Mutating a nanobody against a MarR family regulator

The target is a MarR family DNA-binding transcriptional regulator from Thermoclostridium caenicola.

Target sequence: MVGSALALISAIRDRANRFLEEQMARHGLHGLVTSHGNILYNLFIHKEMSMKELSRVTGKDKSTITALVNKLLDLGYVTRKRDPEDQRSYCVSLTPKGAAMEKAFFQISEELMTTLYRGISEEEQQQLVALLKRIKDNF

Starting nanobody, numbered sequentially along the chain: QVQLQESGGGLVQAGGSLRLSCAVSGITASKAFMYWYRQAPGKQRELVAIILTSGSIEYADSAKGRFTISRDNTKNTVYLQMDNLKPEDTAVYYCNALQWGSSYWGQGTQVTVSS

The predicted pose of the binder on its target:
Amino acid sequence: MVGSALALISAIRDRANRFLEEQMARHGLHGLVTSHGNILYNLFIHKEMSMKELSRVTGKDKSTITALVNKLLDLGYVTRKRDPEDQRSYCVSLTPKGAAMEKAFFQISEELMTTLYRGISEEEQQQLVALLKRIKDNF
Amino acid sequence: QVQLQESGGGLVQAGGSLRLSCAVSGITASKAFMYWYRQAPGKQRELVAIILTSGSIEYADSAKGRFTISRDNTKNTVYLQMDNLKPEDTAVYYCNALQWGSSYWGQGTQVTVSS
């Protein structure tokens, strides 16, 4: 068996996260981690999301989501209101400042994909994804 | 599972028009950053047009005023209307969908503009 695959997947994920954080900072999104980026991206798509929905899509528990959302609130990217269907929860939506970041997110995503596949042909990219999917399905 | 299928390419005389289509399956086109790129023989792939999830649109300088990108959410399809075509527009045209951390490409459709 060829070793090191899990170690490489972990290292790639860590380095990609650092790259995303650096690119967010270069595009004016200072002091944010990739989970903040994931929240903003989902809000570009869905416009408004409950805290429960944000927890589900990010895979973070409620205390972590609260901290992430509080940072975005403090920076003026999102606004929050009580969920009319669950008084113990909030719905989060983009402010005009937050919505204006969509072009930067497009650029950051493009930069990530370019860096990830530098020197790797389209055929090799397809093979890689197919193999990773097969490995994932073994669990 | 995610598939992008371009169509509508072909041979056209200079000054003519074509409408390219990108049929999207496996994802919702309005939930991705949708692009048209093109690649002429011996050249690097270049951006033509972008439509963002918000509906905001941007064009490369070479496409401004002649090309129009649009999205039909009921058909999950992105279009590129190309008017006043020139021989330098000859290329393979690619549809691309970009999400956070994911990118998907179509196979491309050939556009050939004759003098």
């Amino acid at each position: 068996m060829v070793g090191s695959a899990l170690a490489l997947i972990s290292a790639i994920r860590d380095r990609a996260n650092r790259f995303l954080e650096e690119q967010m900072a270069r595009h004016g999104l200072h002091g944010l981690v990739t989970s903040h980026g994931n929240i903003l991206y989902n809000l570009f798509i869905h416009k408004e999301m409950s805290m429960k929905e944000l927890s589900r899509v990010t895979g973070k528990d409620k205390s972590t989501i609260t901290a992430l959302v509080n940072k975005l609130l403090d920076l003026g990217y999102v606004t929050r209101k009580r969920d009319p269907e669950d008084q113990r929860s909030y719905c989060v939506s983009l402010t005009p400042k937050g919505a204006a970041m969509e072009k930067a997110f497009f650029q950051i995503s493009e930069e990530l994909m370019t860096t990830l596949y530098r020197g790797i042909s389209e055929e090799e990219q397809q093979q890689l994804v197919a193999l990773l999917k097969r490995i994932k399905d073994n669990f | 599972q995610v598939q992008l299928q371009e169509s509508g390419g072909g041979l056209v005389q200079a000054g003519g028009s074509l409408r390219l289509s990108c049929a999207v399956s496996g994802i919702t086109a309005s939930k991705a950053f949708m692009y048209w790129y093109r690649q002429a023989p011996g050249k690097q792939r270049e951006l033509v047009a972008i439509i963002l999830t918000s509906g905001s649109i941007e064009y490369a300088d070479s496409a401004k005023g002649r090309f129009t990108i649009s999205r039909d959410n009921t058909k999950n399809t992105v279009y590129l209307q190309m008017d006043n075509l020139k021989p330098e527009d000859t290329a393979v045209y690619y549809c691309n969908a970009l999400q956070w951390g994911s990118s998907y490409w179509g196979q491309g459709t050939q556009v050939t503009v004759s003098s």

All structures and changes in binding here are predictions, not measurements.

What does mutating the binder's Trp100 to Tyr do to its predicted affinity? It lowers it. In CDR3, Trp100 rests against the target's Leu20, Gly37, Tyr41, Phe105 and Ile108, and the mutant has no reliable pose. A single ring probably cannot fill this largely nonpolar pocket as the indole does. The starting design remains the incumbent, the best so far, on which each mutant is built.

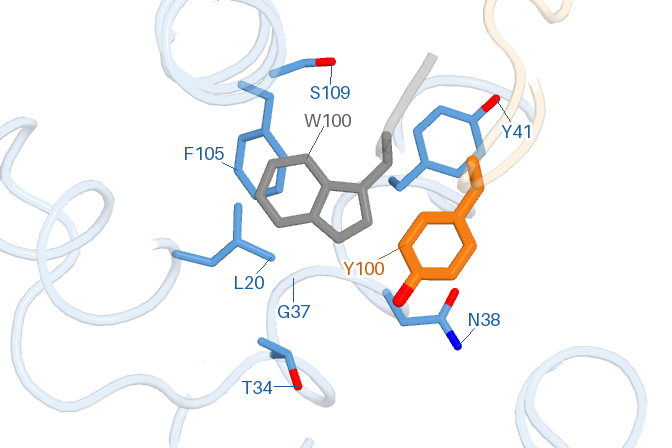
Trp100 to Tyr near the target's Leu20, Tyr41 and Phe105, with the old side chain gray, the new one orange and target residues blue. These views use one predicted model apiece and draw its polar contacts as dashes; a bond that most other predictions lack is treated as absent in the text.

Is the binder's Ala32 to Val mutation predicted to be affinity-enhancing, affinity-reducing or neutral? Affinity-enhancing. This CDR1 residue only grazes the target's Tyr41, both before and after, so the contacts do not explain the gain. The branched side chain may help steady the loop. Val32 is carried forward in the new incumbent.

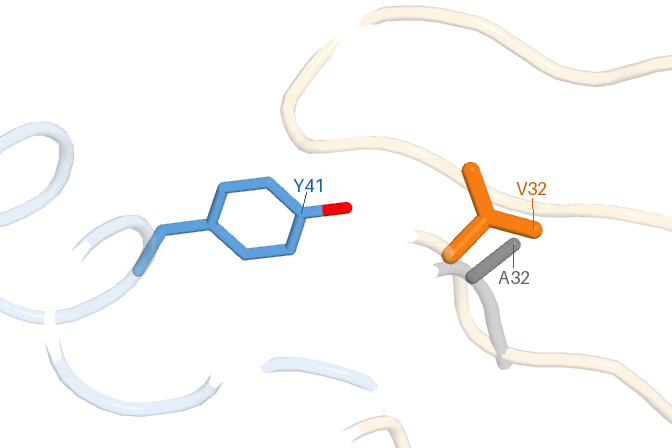
Ala32 to Val beside the target's Tyr41.

Would dropping the binder's Ser54 to Thr mutant from the panel mean missing an improvement? No, predicted binding declines sharply. Ser54, in CDR2, hydrogen-bonds to the target's Glu102 through both backbone and side chain, whereas the mutant cannot be placed with confidence. Threonine keeps the hydroxyl, so its extra methyl may crowd the site or disturb the loop's geometry.

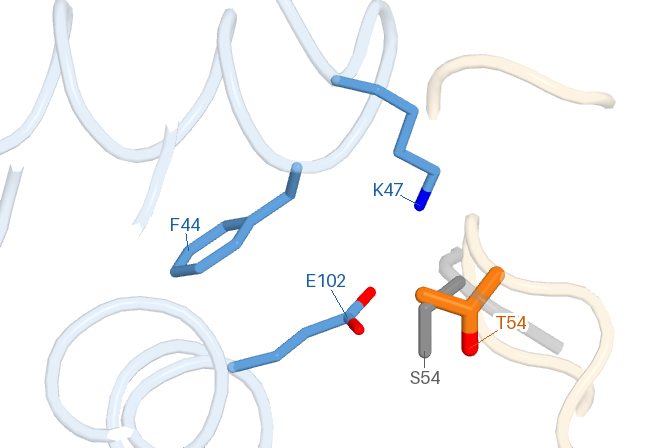
Ser54 to Thr with the target's Phe44, Lys47 and Glu102.

Do Phe33 to Leu, Tyr35 to Leu and Gly101 to Phe together reduce the binder's modelled hold on the target? Yes, greatly. In CDR1, Phe33 lies against the target's Tyr41, Glu102, Phe105 and Phe106, and Tyr35 against its Phe106. The binder's Gly101, in CDR3, just brushes the target's Ser109, Leu112 and Met113. No dependable complex emerges. Removing two rings or adding bulk at the glycine could be responsible, but this mutant cannot tell them apart.

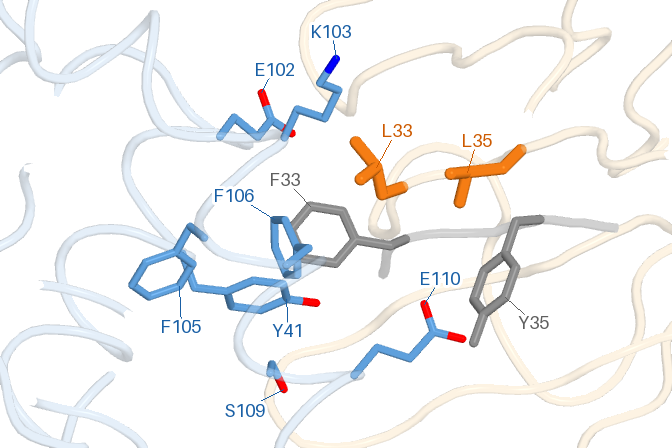
Phe33 to Leu and Tyr35 to Leu near the target's Tyr41, Phe105 and Phe106.

Would the binder's Phe33 to Leu, on its own, tighten or loosen the predicted grip? It would loosen it severely. The pose again becomes uncertain, so this mutation alone is enough to cause a setback like the triple mutant's. Leucine is hydrophobic too, but the target's cluster of Tyr41, Phe105 and Phe106 seems to favor the flat shape of a phenyl ring.

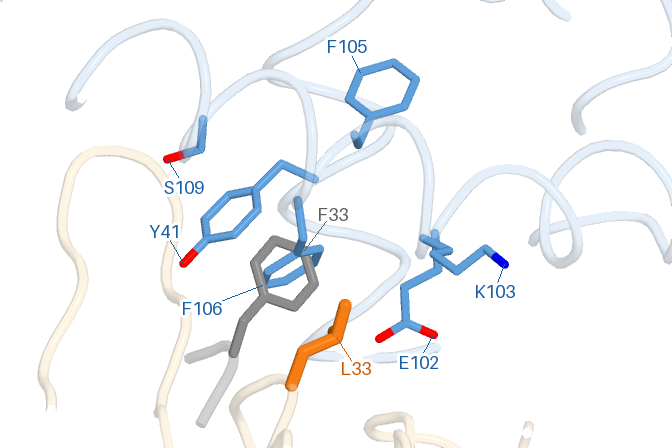
Phe33 to Leu among the target's Tyr41, Glu102, Phe105 and Phe106.

What is the expected outcome of Leu98 to Lys in the binder's CDR3? Greatly diminished binding. Leu98 nestles against the target's Phe106, Ser109 and Glu110, and the lysine version finds no convincing fit. The nearby glutamate might seem to invite a positive charge, but the position appears to need compact, nonpolar packing instead.

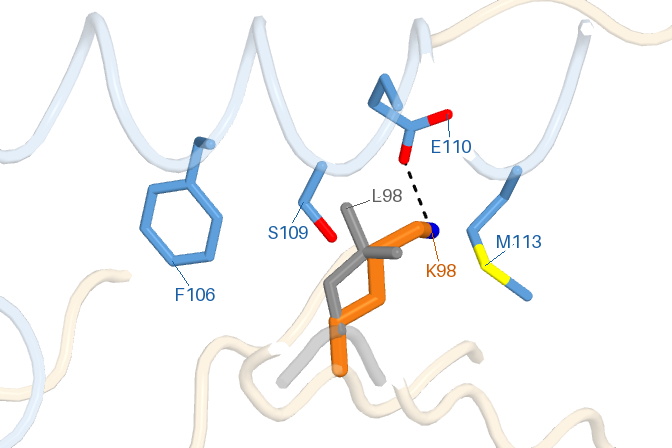
Leu98 to Lys near the target's Phe106, Ser109 and Glu110.

What does Thr53 to Asn in the binder's CDR2 do to predicted affinity? It lowers it steeply. Thr53 touches the target's Ile45 and hydrogen-bonds to its Glu102 through backbone and side chain. The mutant's position on the target is unresolved. Asparagine can form hydrogen bonds too, so the loss may reflect threonine's branched shape and its nonpolar contact with the isoleucine.

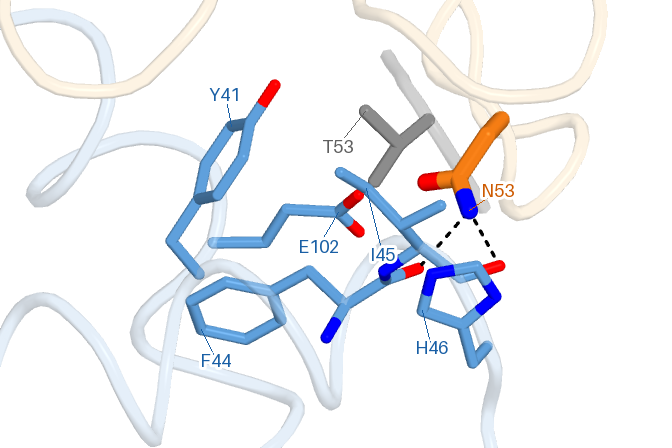
Thr53 to Asn with the target's Tyr41, Phe44, Ile45 and Glu102.

Is Gln99 to Thr in the binder's CDR3 modelled as affinity-enhancing, affinity-reducing or neutral? Strongly affinity-reducing. Gln99 makes only glancing contact with the target's Tyr41 and Ser109, which does not account for the mutant's lack of a trustworthy pose. One possibility is that threonine distorts the loop between the binder's Leu98 and Trp100.

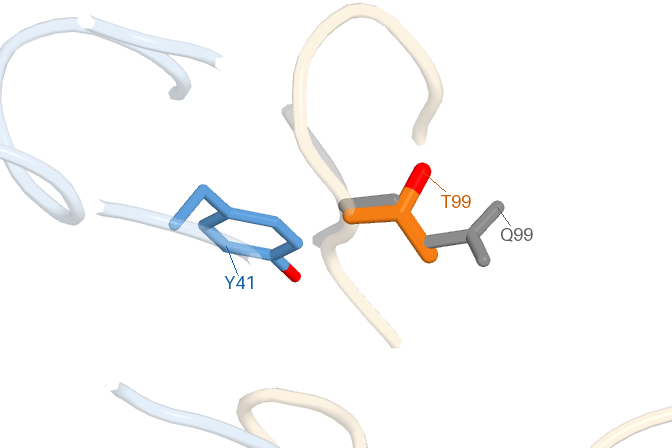
Gln99 to Thr beside the target's Tyr41.

Would setting aside the mutant with Phe33 to Tyr, Leu98 to Gln and Ser102 to Ala mean missing a better binder? No, it is predicted to bind far more weakly. It has no well-defined pose. The first two mutations bring polar groups to binder positions that both lean on the target's Phe106, while the binder's Ser102, in CDR3, only skims the target's Met113. Burying those groups could be costly, though no single mutation can be blamed.

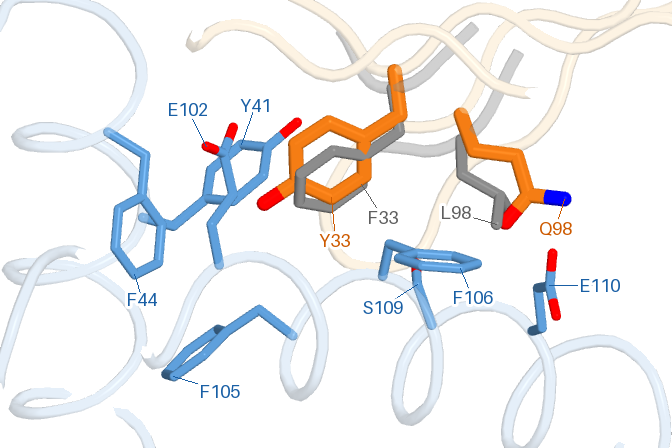
Phe33 to Tyr and Leu98 to Gln near the target's Tyr41, Phe105, Phe106 and Glu110.

Does Trp100 to Gln reduce the binder's computed hold on the target? Yes, drastically. In the incumbent, the indole reaches the target's Leu20, Met24, Gly37, Tyr41, Phe105 and Ile108. With glutamine, no credible arrangement is found. The loss exceeds that with tyrosine, suggesting that a smaller ring is a poor substitute and a flexible polar chain poorer still.

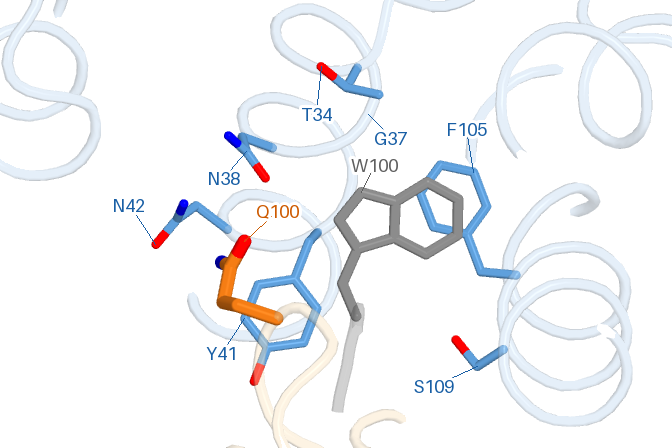
Trp100 to Gln near the target's Gly37, Asn38, Tyr41 and Phe105.

Would the binder's Leu98 to Tyr tighten or loosen the modelled grip? It would loosen it greatly. The leucine's fit against the target's Phe106, Ser109 and Glu110 gives way to an uncertain pose. Tyrosine may be too bulky for the space. Taken with lysine, it suggests that both size and nonpolar character matter here.

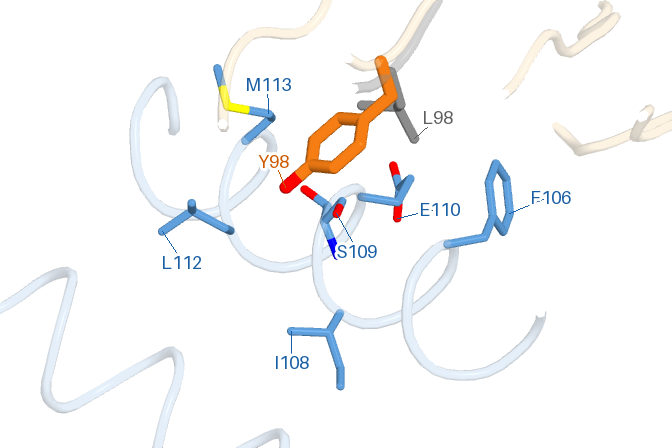
Leu98 to Tyr, laid onto the earlier design's pose, near the target's Phe106, Ser109, Glu110 and Met113.

What is the expected outcome of Ser103 to Arg in the binder's CDR3? Improved binding. Serine meets only the target's Met113. Arginine keeps that contact and adds a salt bridge to the target's Glu110 and a hydrogen bond to its Thr114. The binder's Tyr35 also gains a hydrogen bond to that glutamate. A long, positive side chain apparently suits this polar stretch of helix, and Arg103 joins Val32 in the incumbent.

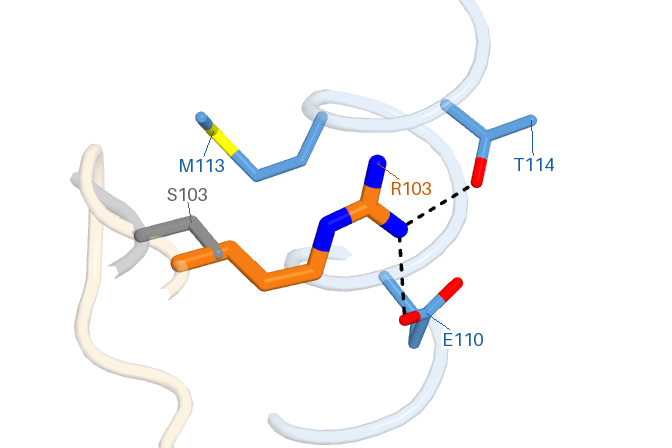
Ser103 to Arg with the target's Glu110, Met113 and Thr114.

What does Asn96 to Asp in the binder's CDR3 do to predicted affinity? Nothing meaningful. Neither residue makes a lasting contact with the target. The salt bridge from the binder's Arg103 to the target's Glu110 disappears, perhaps because the new negative charge competes for the arginine, so that bridge alone may not explain arginine's benefit. The incumbent keeps Asn96.

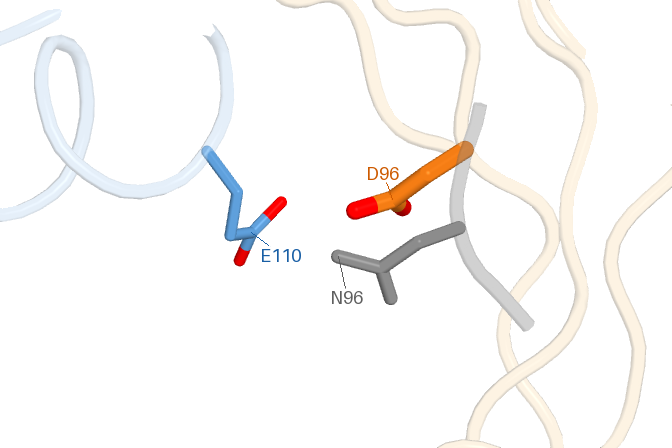
Asn96 to Asp with the target's Glu110.

Is the binder with Ile50 to Gln, Gly101 to Gln and Ser102 to Ile predicted to gain affinity, lose it or stay level? It loses a great deal. Ile50, in CDR2, presses on the target's Phe106, while the two CDR3 residues hardly reach its Met113. The mutant settles into no clear binding mode. Lost nonpolar packing and a crowded loop are both plausible causes, and they cannot be separated here.

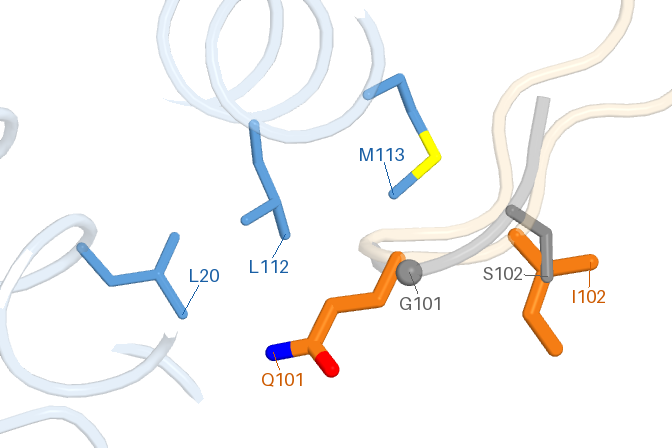
Gly101 to Gln and Ser102 to Ile near the target's Leu20, Leu112 and Met113.

Would dropping the mutant with Lys31 to Asp, Thr53 to Ile and Ser102 to Gly mean missing a better binder? Yes, it is predicted to bind far better. At binder position 53, isoleucine gives up threonine's side-chain hydrogen bonds to the target's Glu102 and Phe44 backbone. It keeps its own backbone bond to Glu102 and packs against the target's Tyr41, Phe44 and Ile45. The binder's Asp31, in CDR1, touches the target's Ile45 as lysine did and regains a backbone hydrogen bond to its Tyr41 that the starting design had. The binder's Gly102, like serine, scarcely meets the target's Met113. Broader nonpolar packing is a plausible contributor, but the credit belongs to the three mutations together, and all are kept.

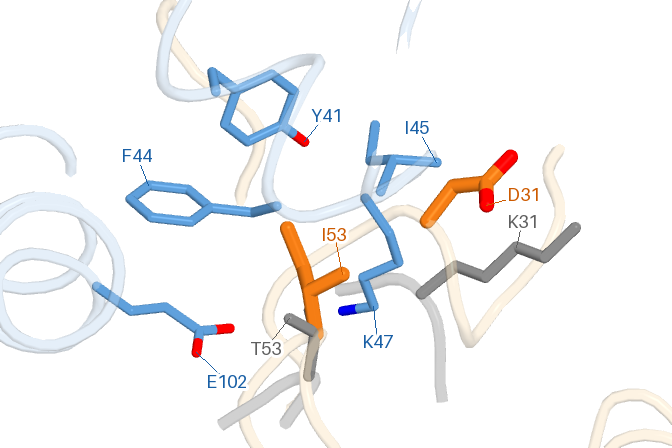
Thr53 to Ile and Lys31 to Asp near the target's Tyr41, Phe44, Ile45 and Glu102.

That mutant is the best design overall, carrying Asp31, Val32, Ile53, Gly102 and Arg103. It has a confidently modelled interface and is predicted to bind far better than the starting nanobody.

Final sequence: QVQLQESGGGLVQAGGSLRLSCAVSGITASDVFMYWYRQAPGKQRELVAIILISGSIEYADSAKGRFTISRDNTKNTVYLQMDNLKPEDTAVYYCNALQWGGRYWGQGTQVTVSS

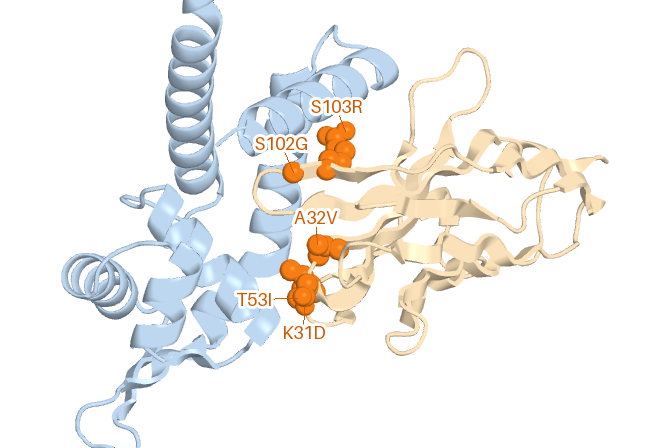
The whole final complex, with the target pale blue, the binder pale orange and side chains that differ from the start as orange spheres.

What does this target want from a binder? The predictions favor a closely fitted nonpolar core. The binder's Trp100 supplies a large ring for the target's Leu20, Tyr41, Phe105 and Ile108, and its Phe33 a phenyl ring for the target's aromatic cluster. The binder's Leu98, Ile50 and Tyr35 cover the target's Phe106. A branched side chain seems to suit binder position 53, facing the target's Phe44 and Ile45, although isoleucine is tested only alongside Asp31 and Gly102. Valine is preferred to alanine at binder position 32.

Around that core, the models favor polar partners for the target's charges. The binder's small Ser54 and its CDR2 backbone engage the target's Glu102, and the binder's Glu58 pairs with the target's Lys103. The binder's Tyr35, Arg103 and framework Arg45 converge on the target's Glu110.

The predictions argue against smaller side chains at binder positions 33 and 100, charge or bulk at 98, asparagine at 53, and threonine at 54 or 99. Enlarging the binder's Gly101 also looks risky, though it is tried only in combinations. Even a conservative mutation, or one at a residue with little target contact, can cost much of the predicted binding.